# A helical minibinder against a CATRA system-associated protein

The site on this CATRA system-associated protein from Streptomycetaceae poses a problem of mixed chemistry. Its helices present a tryptophan, a histidine and several small or aliphatic residues among aspartates and arginines. A binder has to cover the nonpolar surface without stranding those charges away from water.

The target sequence: MAGVDVHVVLTTLENLGGWRMRDDRAWWEVGTALDELRVAVDRDDRDALRAAHRALAFLTPGGARAEPGPAGIPPHLRAQRDLLLNDLAALAAEEAAGDVRHGDSGR

The starting design, a 69-residue minibinder: SLDENADAFLRYVKKESAEFRRQAAKFFFLYLRAVKKKLSRMKTKKARKELKRLIKIVKEAKRELKKMR

Folding the sequences together gives this model.
Amino acid sequence: MAGVDVHVVLTTLENLGGWRMRDDRAWWEVGTALDELRVAVDRDDRDALRAAHRALAFLTPGGARAEPGPAGIPPHLRAQRDLLLNDLAALAAEEAAGDVRHGDSGR
Amino acid sequence: SLDENADAFLRYVKKESAEFRRQAAKFFFLYLRAVKKKLSRMKTKKARKELKRLIKIVKEAKRELKKMR
């Protein structure tokens, strides 16, 4: 259950790197959703994580775009996306390892 | 690289409104803080050199942002 939620967020963040938005205002709105994701991750708040992810996914460029918009991801947002990917990948790995609970001996 | 990311950030904020600039600065300094944390853990000569460069980049970015207010 928890791993599915994190992997959905990871997939959205992976796709975000290739988004093309109409303008810098659209990217600013993405930035507010990314800030919410950052806060949710830092607080380890799963309800906030799901809500922030929904806000981000809602901003996905329309599927009817045959041509990408002119604006690729700004550098400061790409940096935060990369940080979130790393943090959430680590969280997913810890959750998988926590299910096994092997740390006593042997290795 | 740190230098390339800093240059790209400054070019972006010079053309943006105060609202966009504030958000960009928030994320850029979060990025720099994460890089500083990672480099501080490494304890290598290369990491120490990069930390000195990062401190310079932080000072330059703050100075440039003050000019824009």

All structures and binding effects here are computed, not measured. Each trial alters the current lead, initially the starting design, and is judged against it.

The binder's second helix supplies most of the starting interface. Its Phe20 lies against the target's Asp24, Arg25 and Trp28, its Phe27 sits between two target helices, and its Tyr31 rests on the target's Ala79. From the binder's first helix, Ala8 and Tyr12 meet the target's stretch from Pro74 to His76.

## The second helix and its surroundings

Trial 1 puts isoleucine in place of the binder's Lys36, and affinity probably sinks far below that of the current lead. Lys36 has no steady contact with the target, yet the variant cannot be docked with confidence. The contacts do not explain this, though a β-branched, nonpolar residue may suit the helix less well than lysine.

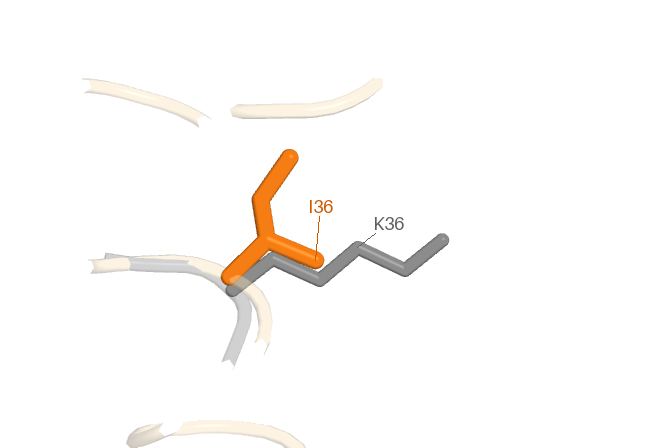
Isoleucine in place of Lys36, overlaid on the earlier pose, with the old side chain gray and the new one orange; target residues, blue in these close-ups, are too distant to appear. Only one of the repeated predictions is pictured each time, with dashes for its possible hydrogen bonds; the description keeps to bonds found in a majority of the models.

Trial 2 combines leucine in place of Phe9, tyrosine in place of Phe28 and valine in place of Leu30. Relative to the current lead, the predicted association weakens greatly. The original residues only graze the target, at Pro75, His76, and Gln80 and Leu83 respectively, but no reliable pose remains. They may help the binder hold its shape, although the changes cannot be separated.

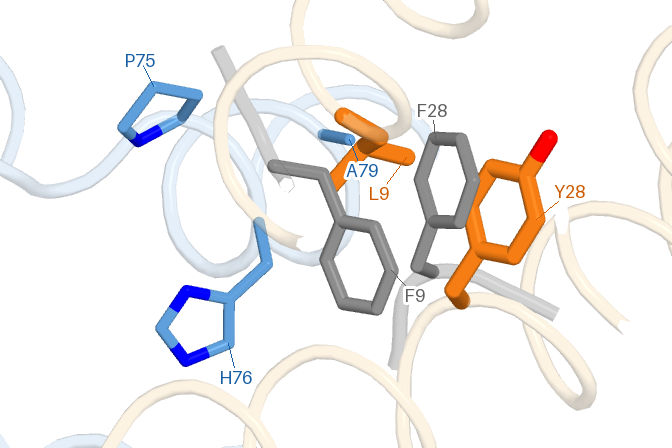
Leucine in place of Phe9 and tyrosine in place of Phe28, with the target's Pro75, His76 and Ala79.

With arginine in place of Phe27, trial 3 is probably a worse binder. The phenyl ring nestles among the target's Gly31, Leu34, Asp35, His76, Leu77 and Gln80. Arginine instead forms a salt bridge with Asp35 and hydrogen bonds to Thr32 and the backbone of Trp28 and Gly31. Meanwhile the binder's Lys26 loses its own bridge to Asp35, and its Glu19 loses one to the target's Arg25. The new polar bonds apparently do not repay the loss of a ring in a largely nonpolar hollow.

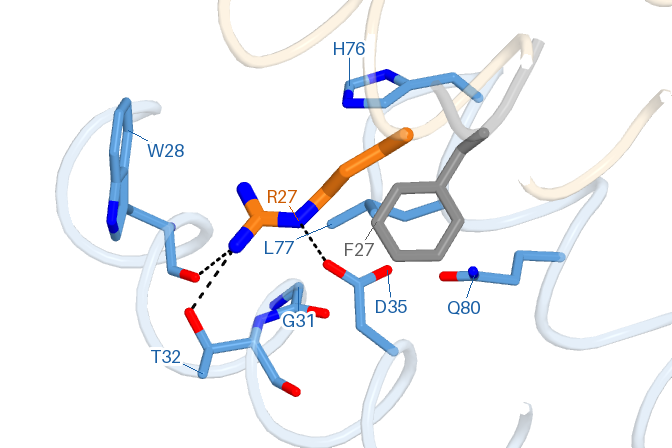
Arginine in place of Phe27, with the target's Trp28, Gly31, Thr32, Asp35, His76, Leu77 and Gln80.

Trial 4 brings glycine in place of Gln23, lysine in place of Ala24 and methionine in place of Phe27, which are expected to make the design bind far worse. In the lead, Gln23 hydrogen-bonds to the backbone of the target's Trp28, Ala24 touches His76 and Phe27 fills the hollow. The variant has no convincing placement. Glycine's flexibility, lysine's bulk or the missing ring could each contribute.

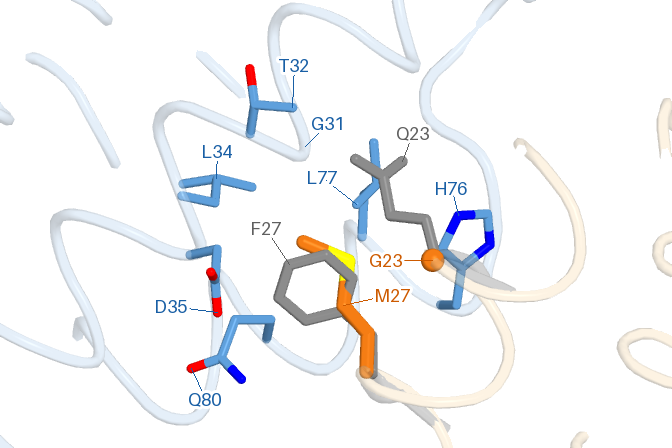
Methionine in place of Phe27 and glycine in place of Gln23, overlaid on the earlier pose, with target residues including Gly31, Asp35 and His76.

Trial 5, aspartate in place of the binder's Ala24, ranks far below the current lead for predicted binding. Alanine's methyl group sits against the target's His76, and with aspartate the model finds no dependable pose. There is probably little room here for a larger, charged group that needs water around it.

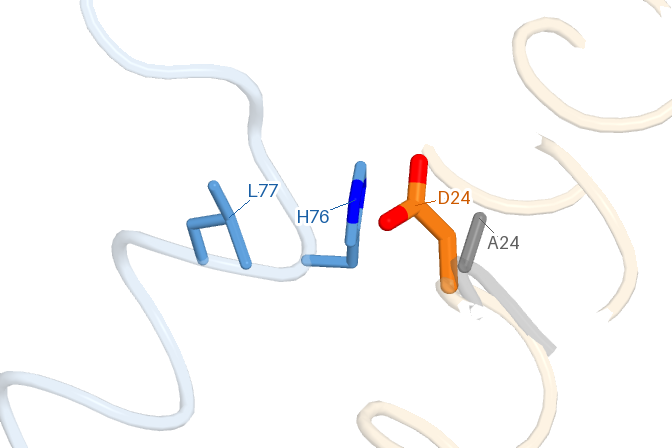
Aspartate in place of the binder's Ala24, overlaid on the earlier pose, with the target's His76 and Leu77.

## The loop and the third helix

In trial 6, with aspartate in place of Glu16, affinity probably falls below the lead's. This binder loop residue lies against the target's Asp24, uncomfortably close to a like charge. The shorter aspartate keeps the charge but loses steady contact, so it may give up packing without enough electrostatic relief.

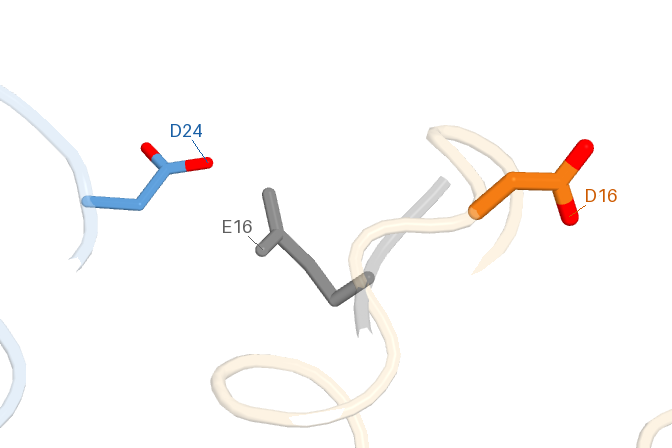
Aspartate in place of Glu16, with the target's Asp24.

In trial 7, alanine in place of Lys56 strengthens the predicted association. Neither residue makes steady contact with the target from this position in the binder's third helix, and the only difference at the interface is that the binder's Tyr12 leaves Pro74. The contacts offer no explanation, though alanine's preference for helices might steady the fold. This variant becomes the current lead, and Ala56 is carried forward.

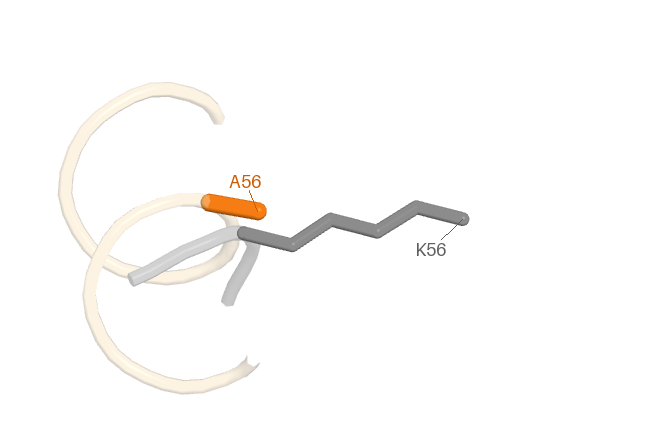
Alanine in place of Lys56, with no target residue near enough to be drawn.

## The faces around the target's Trp28 and Ala79

Trial 8 joins isoleucine in place of Glu16, arginine in place of Phe20 and lysine in place of Phe27, giving what is probably a much worse binder. Ile16 only brushes the target's Asp24, and Arg20 keeps Trp28 but lets go of Asp24 and Arg25. Lys27 pairs with the target's Asp35 and hydrogen-bonds to Gln80 and the Gly31 backbone, while the binder's Glu19 loses both Arg25 and Trp28. No single change can be blamed, but as in trial 3, a cation at position 27 finds partners in a design that fares worse.

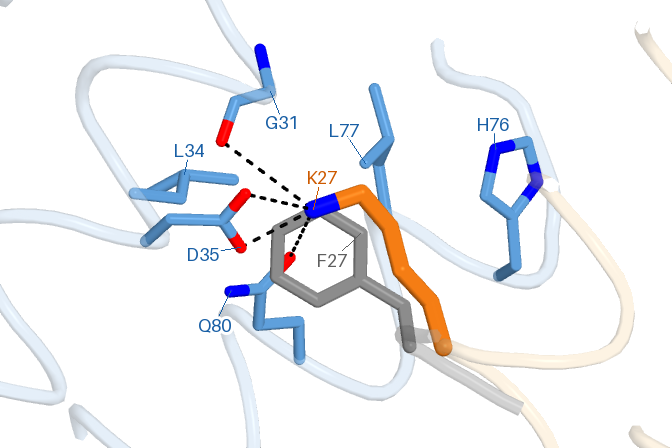
Lysine in place of Phe27, with the target's Gly31, Leu34, Asp35, His76, Leu77 and Gln80.

Phenylalanine in place of Tyr31, in trial 9, is predicted to make the design bind far worse. Tyrosine rests on the target's Ala79, and without its hydroxyl the complex no longer settles into a credible arrangement. That hydroxyl has no evident hydrogen bond to the target, so the contacts leave the loss unexplained.

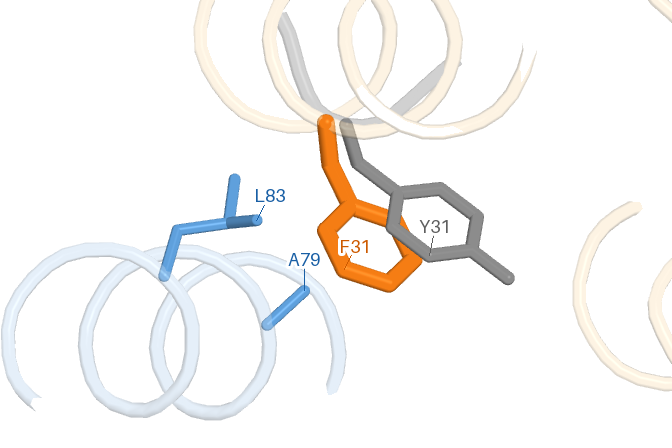
Phenylalanine in place of Tyr31, overlaid on the earlier pose, with the target's Ala79 and Leu83.

Set against the current lead, trial 10, glutamine in place of Phe20, ranks far lower for modelled binding. The ring spreads across the target's Asp24, Arg25 and Trp28. Glutamine still touches Trp28 and adds a hydrogen bond to the Asp24 backbone, but in this pose that seems poor compensation for the broader packing.

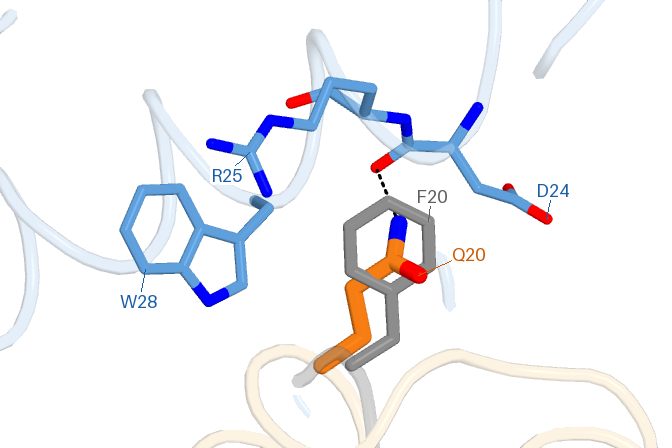
Glutamine in place of Phe20, with the target's Asp24, Arg25 and Trp28.

With alanine in place of Glu19, in trial 11, affinity probably drops below the lead's. Glutamate does double duty, pairing with the target's Arg25 while lying against Trp28. Alanine cannot form the salt bridge and scarcely reaches the indole, which suggests that length and negative charge are useful here.

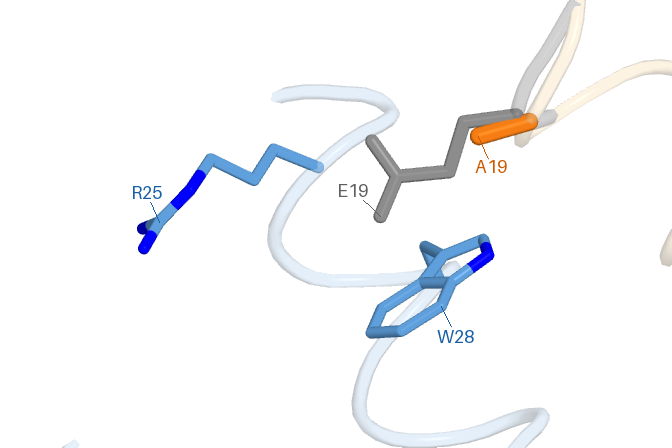
Alanine in place of Glu19, with the target's Arg25 and Trp28.

Trial 12 has lysine in place of Glu19, isoleucine in place of Phe20 and histidine in place of Tyr31, and the computed association weakens sharply. No trustworthy pose emerges. Lysine would face the target's Arg25 with a like charge, and the residues that meet Trp28 and Ala79 change at the same time, so the cause stays open.

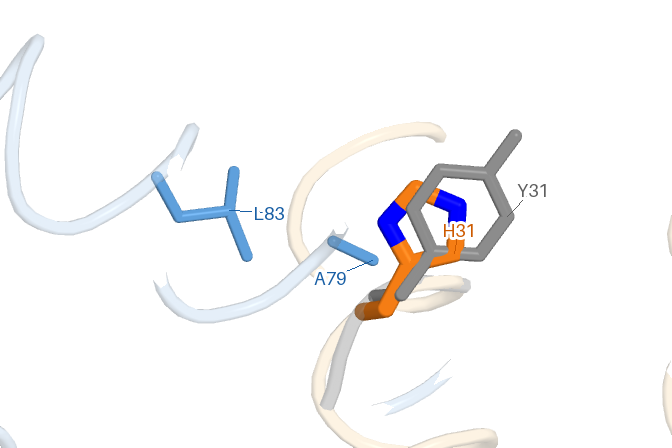
Histidine in place of Tyr31, overlaid on the earlier pose, with the target's Ala79 and Leu83.

Trial 13 has glutamine in place of Glu16, asparagine in place of Phe20 and phenylalanine in place of Tyr31, and is probably a better binder. The pose shifts. Gln16 only skims the target's Asp24 and removes the like-charge pairing, Asn20 hydrogen-bonds to Trp28, and Phe31 extends from Ala79 onto Gln80 and Leu83. The binder's Tyr12 now hydrogen-bonds to the target's Asp24 and its Phe9 settles on His76, while its Gln23 gives up the backbone hydrogen bond and its Lys26 the salt bridge.

Phe31 alone fared badly in trial 9, so its effect evidently depends on its companions, perhaps through the shifted pose. All three changes are carried into the new current lead.

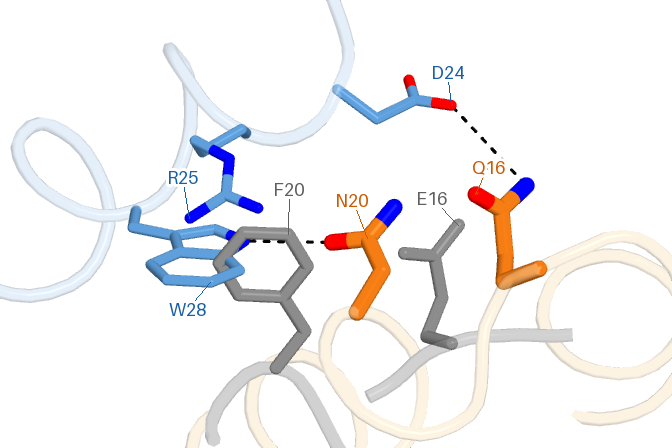
Asparagine in place of Phe20 and glutamine in place of Glu16, with the target's Asp24, Arg25 and Trp28.

In trial 14, glutamine in place of Asn20 is expected to make the design bind much worse. The longer side chain touches the target's Trp28 but loses the hydrogen bond to it. The binder's Phe9 also leaves His76, and its Leu30 leaves Asp35. The amide is the same, so the extra methylene probably spoils its placement.

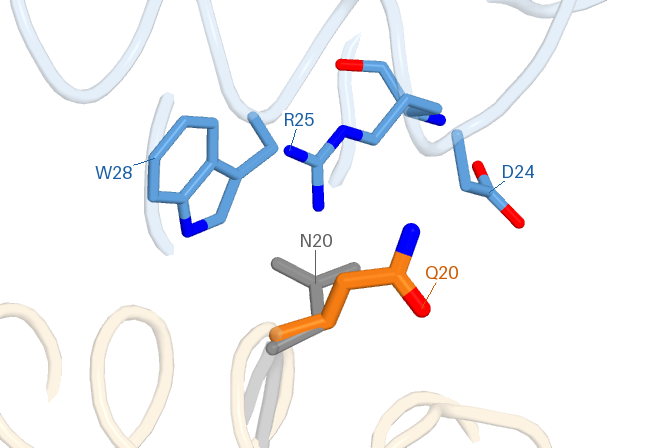
Glutamine in place of Asn20, with the old binder overlaid on the new pose, beside the target's Asp24, Arg25 and Trp28.

Trial 15, aspartate in place of Gln16, ranks far below the current lead for predicted binding. Glutamine makes only glancing contact with the target's Asp24, yet the variant has no secure pose. Restoring a negative charge near that carboxylate is a plausible cause. Since aspartate also trailed glutamate in trial 6, its shortness or its effect on the loop may matter too.

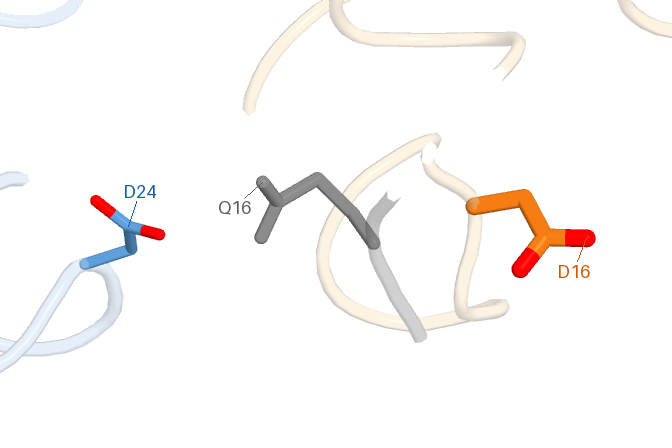
Aspartate in place of Gln16, overlaid on the earlier pose, with the target's Asp24.

## The target's Pro75 helix and the charged flank

Trial 16 uses leucine in place of Asn5, histidine in place of Phe9 and asparagine in place of Phe28, and affinity probably sinks far below the lead's. Asn5 hardly reaches the target's Ala79, but both phenylalanines now lie against His76. The variant cannot be placed reliably. Making that nonpolar cover polar is a likely cause, though no change is isolated.

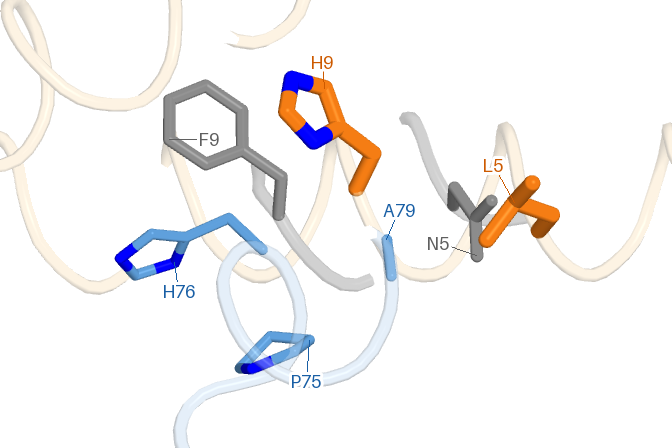
Leucine in place of Asn5 and histidine in place of Phe9, overlaid on the earlier pose, with the target's Pro75, His76 and Ala79.

In trial 17, glutamine in place of Ala8, methionine in place of Asn20 and tyrosine in place of Phe31 greatly weaken the predicted association. Gln8 still meets the target's Pro75. Met20 lies against Asp24 and Trp28 without the hydrogen bond, and Tyr31 keeps Ala79 but loses Gln80 and Leu83. The binder's Gln23 regains its backbone hydrogen bond while its Phe9 leaves His76, suggesting that the changes together draw the complex back toward the earlier arrangement.

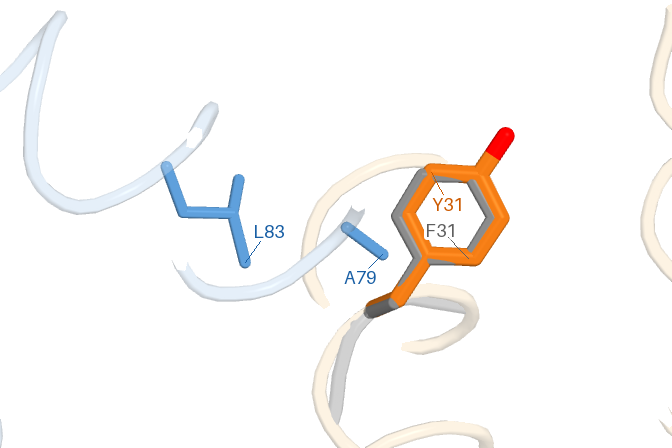
Tyrosine in place of Phe31, with the old binder overlaid on the new pose, beside the target's Ala79 and Leu83.

Trial 18 carries glutamate in place of Leu30, isoleucine in place of Ala34 and isoleucine in place of Lys38, and is probably a far worse binder. In the lead these residues respectively touch the target's Asp35, sit against its Arg38 and pair with its Asp87. The variant yields no well-defined complex. Acid facing acid, crowding at Arg38 and the lost salt bridge are all candidate causes.

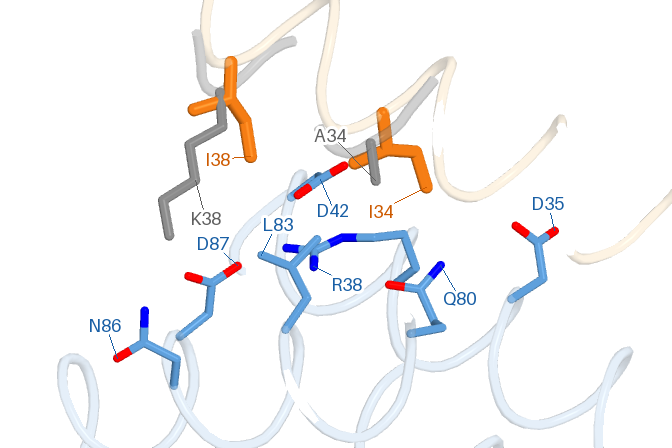
Isoleucine in place of both Ala34 and Lys38, overlaid on the earlier pose, with target residues including Asp35, Arg38 and Asp87.

## The interface as a whole

The best design is that of trial 13, with Gln16, Asn20, Phe31 and Ala56. It is predicted to bind far better than the start, and its interface is modelled with confidence.

Its sequence: SLDENADAFLRYVKKQSAENRRQAAKFFFLFLRAVKKKLSRMKTKKARKELKRLIAIVKEAKRELKKMR

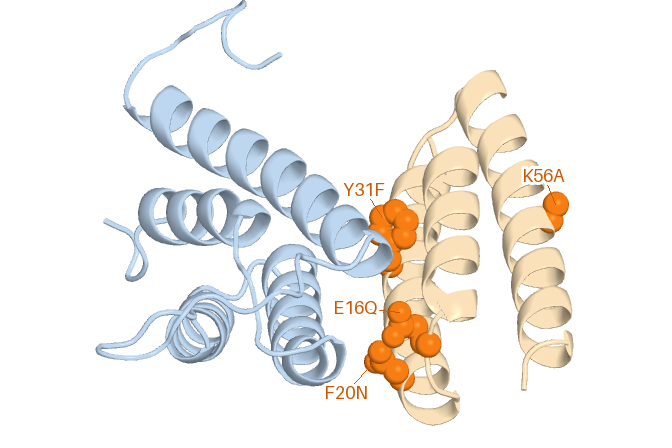
The final complex, with the target pale blue, the binder pale orange and the side chains that differ from the start as orange spheres.

The predictions favor a nonpolar center with matched polar edges. On the binder, that means phenylalanine at 27 against the target's Trp28, Gly31, Thr32 and Leu77, and a small Ala24 with Phe9 and Phe28 around the target's His76. The binder's Ala8 and Tyr12 cover the target's Pro75, with Tyr12 also hydrogen-bonding to the target's Asp24. Neutral Gln16, short Asn20 bonded to the target's Trp28, and Phe31 reaching its Leu83 are favored as a set. Alanine is preferred to lysine at 56, away from the interface.

At the edges, the binder's Glu19 pairs with the target's Arg25, and its Lys37 and Lys38 with Asp42 and Asp87, although neither lysine is tested alone. The predictions argue against aspartate at binder positions 16 or 24, a cation at 27, glutamine at 20, isoleucine at 36, and phenylalanine at 31 without its companion changes.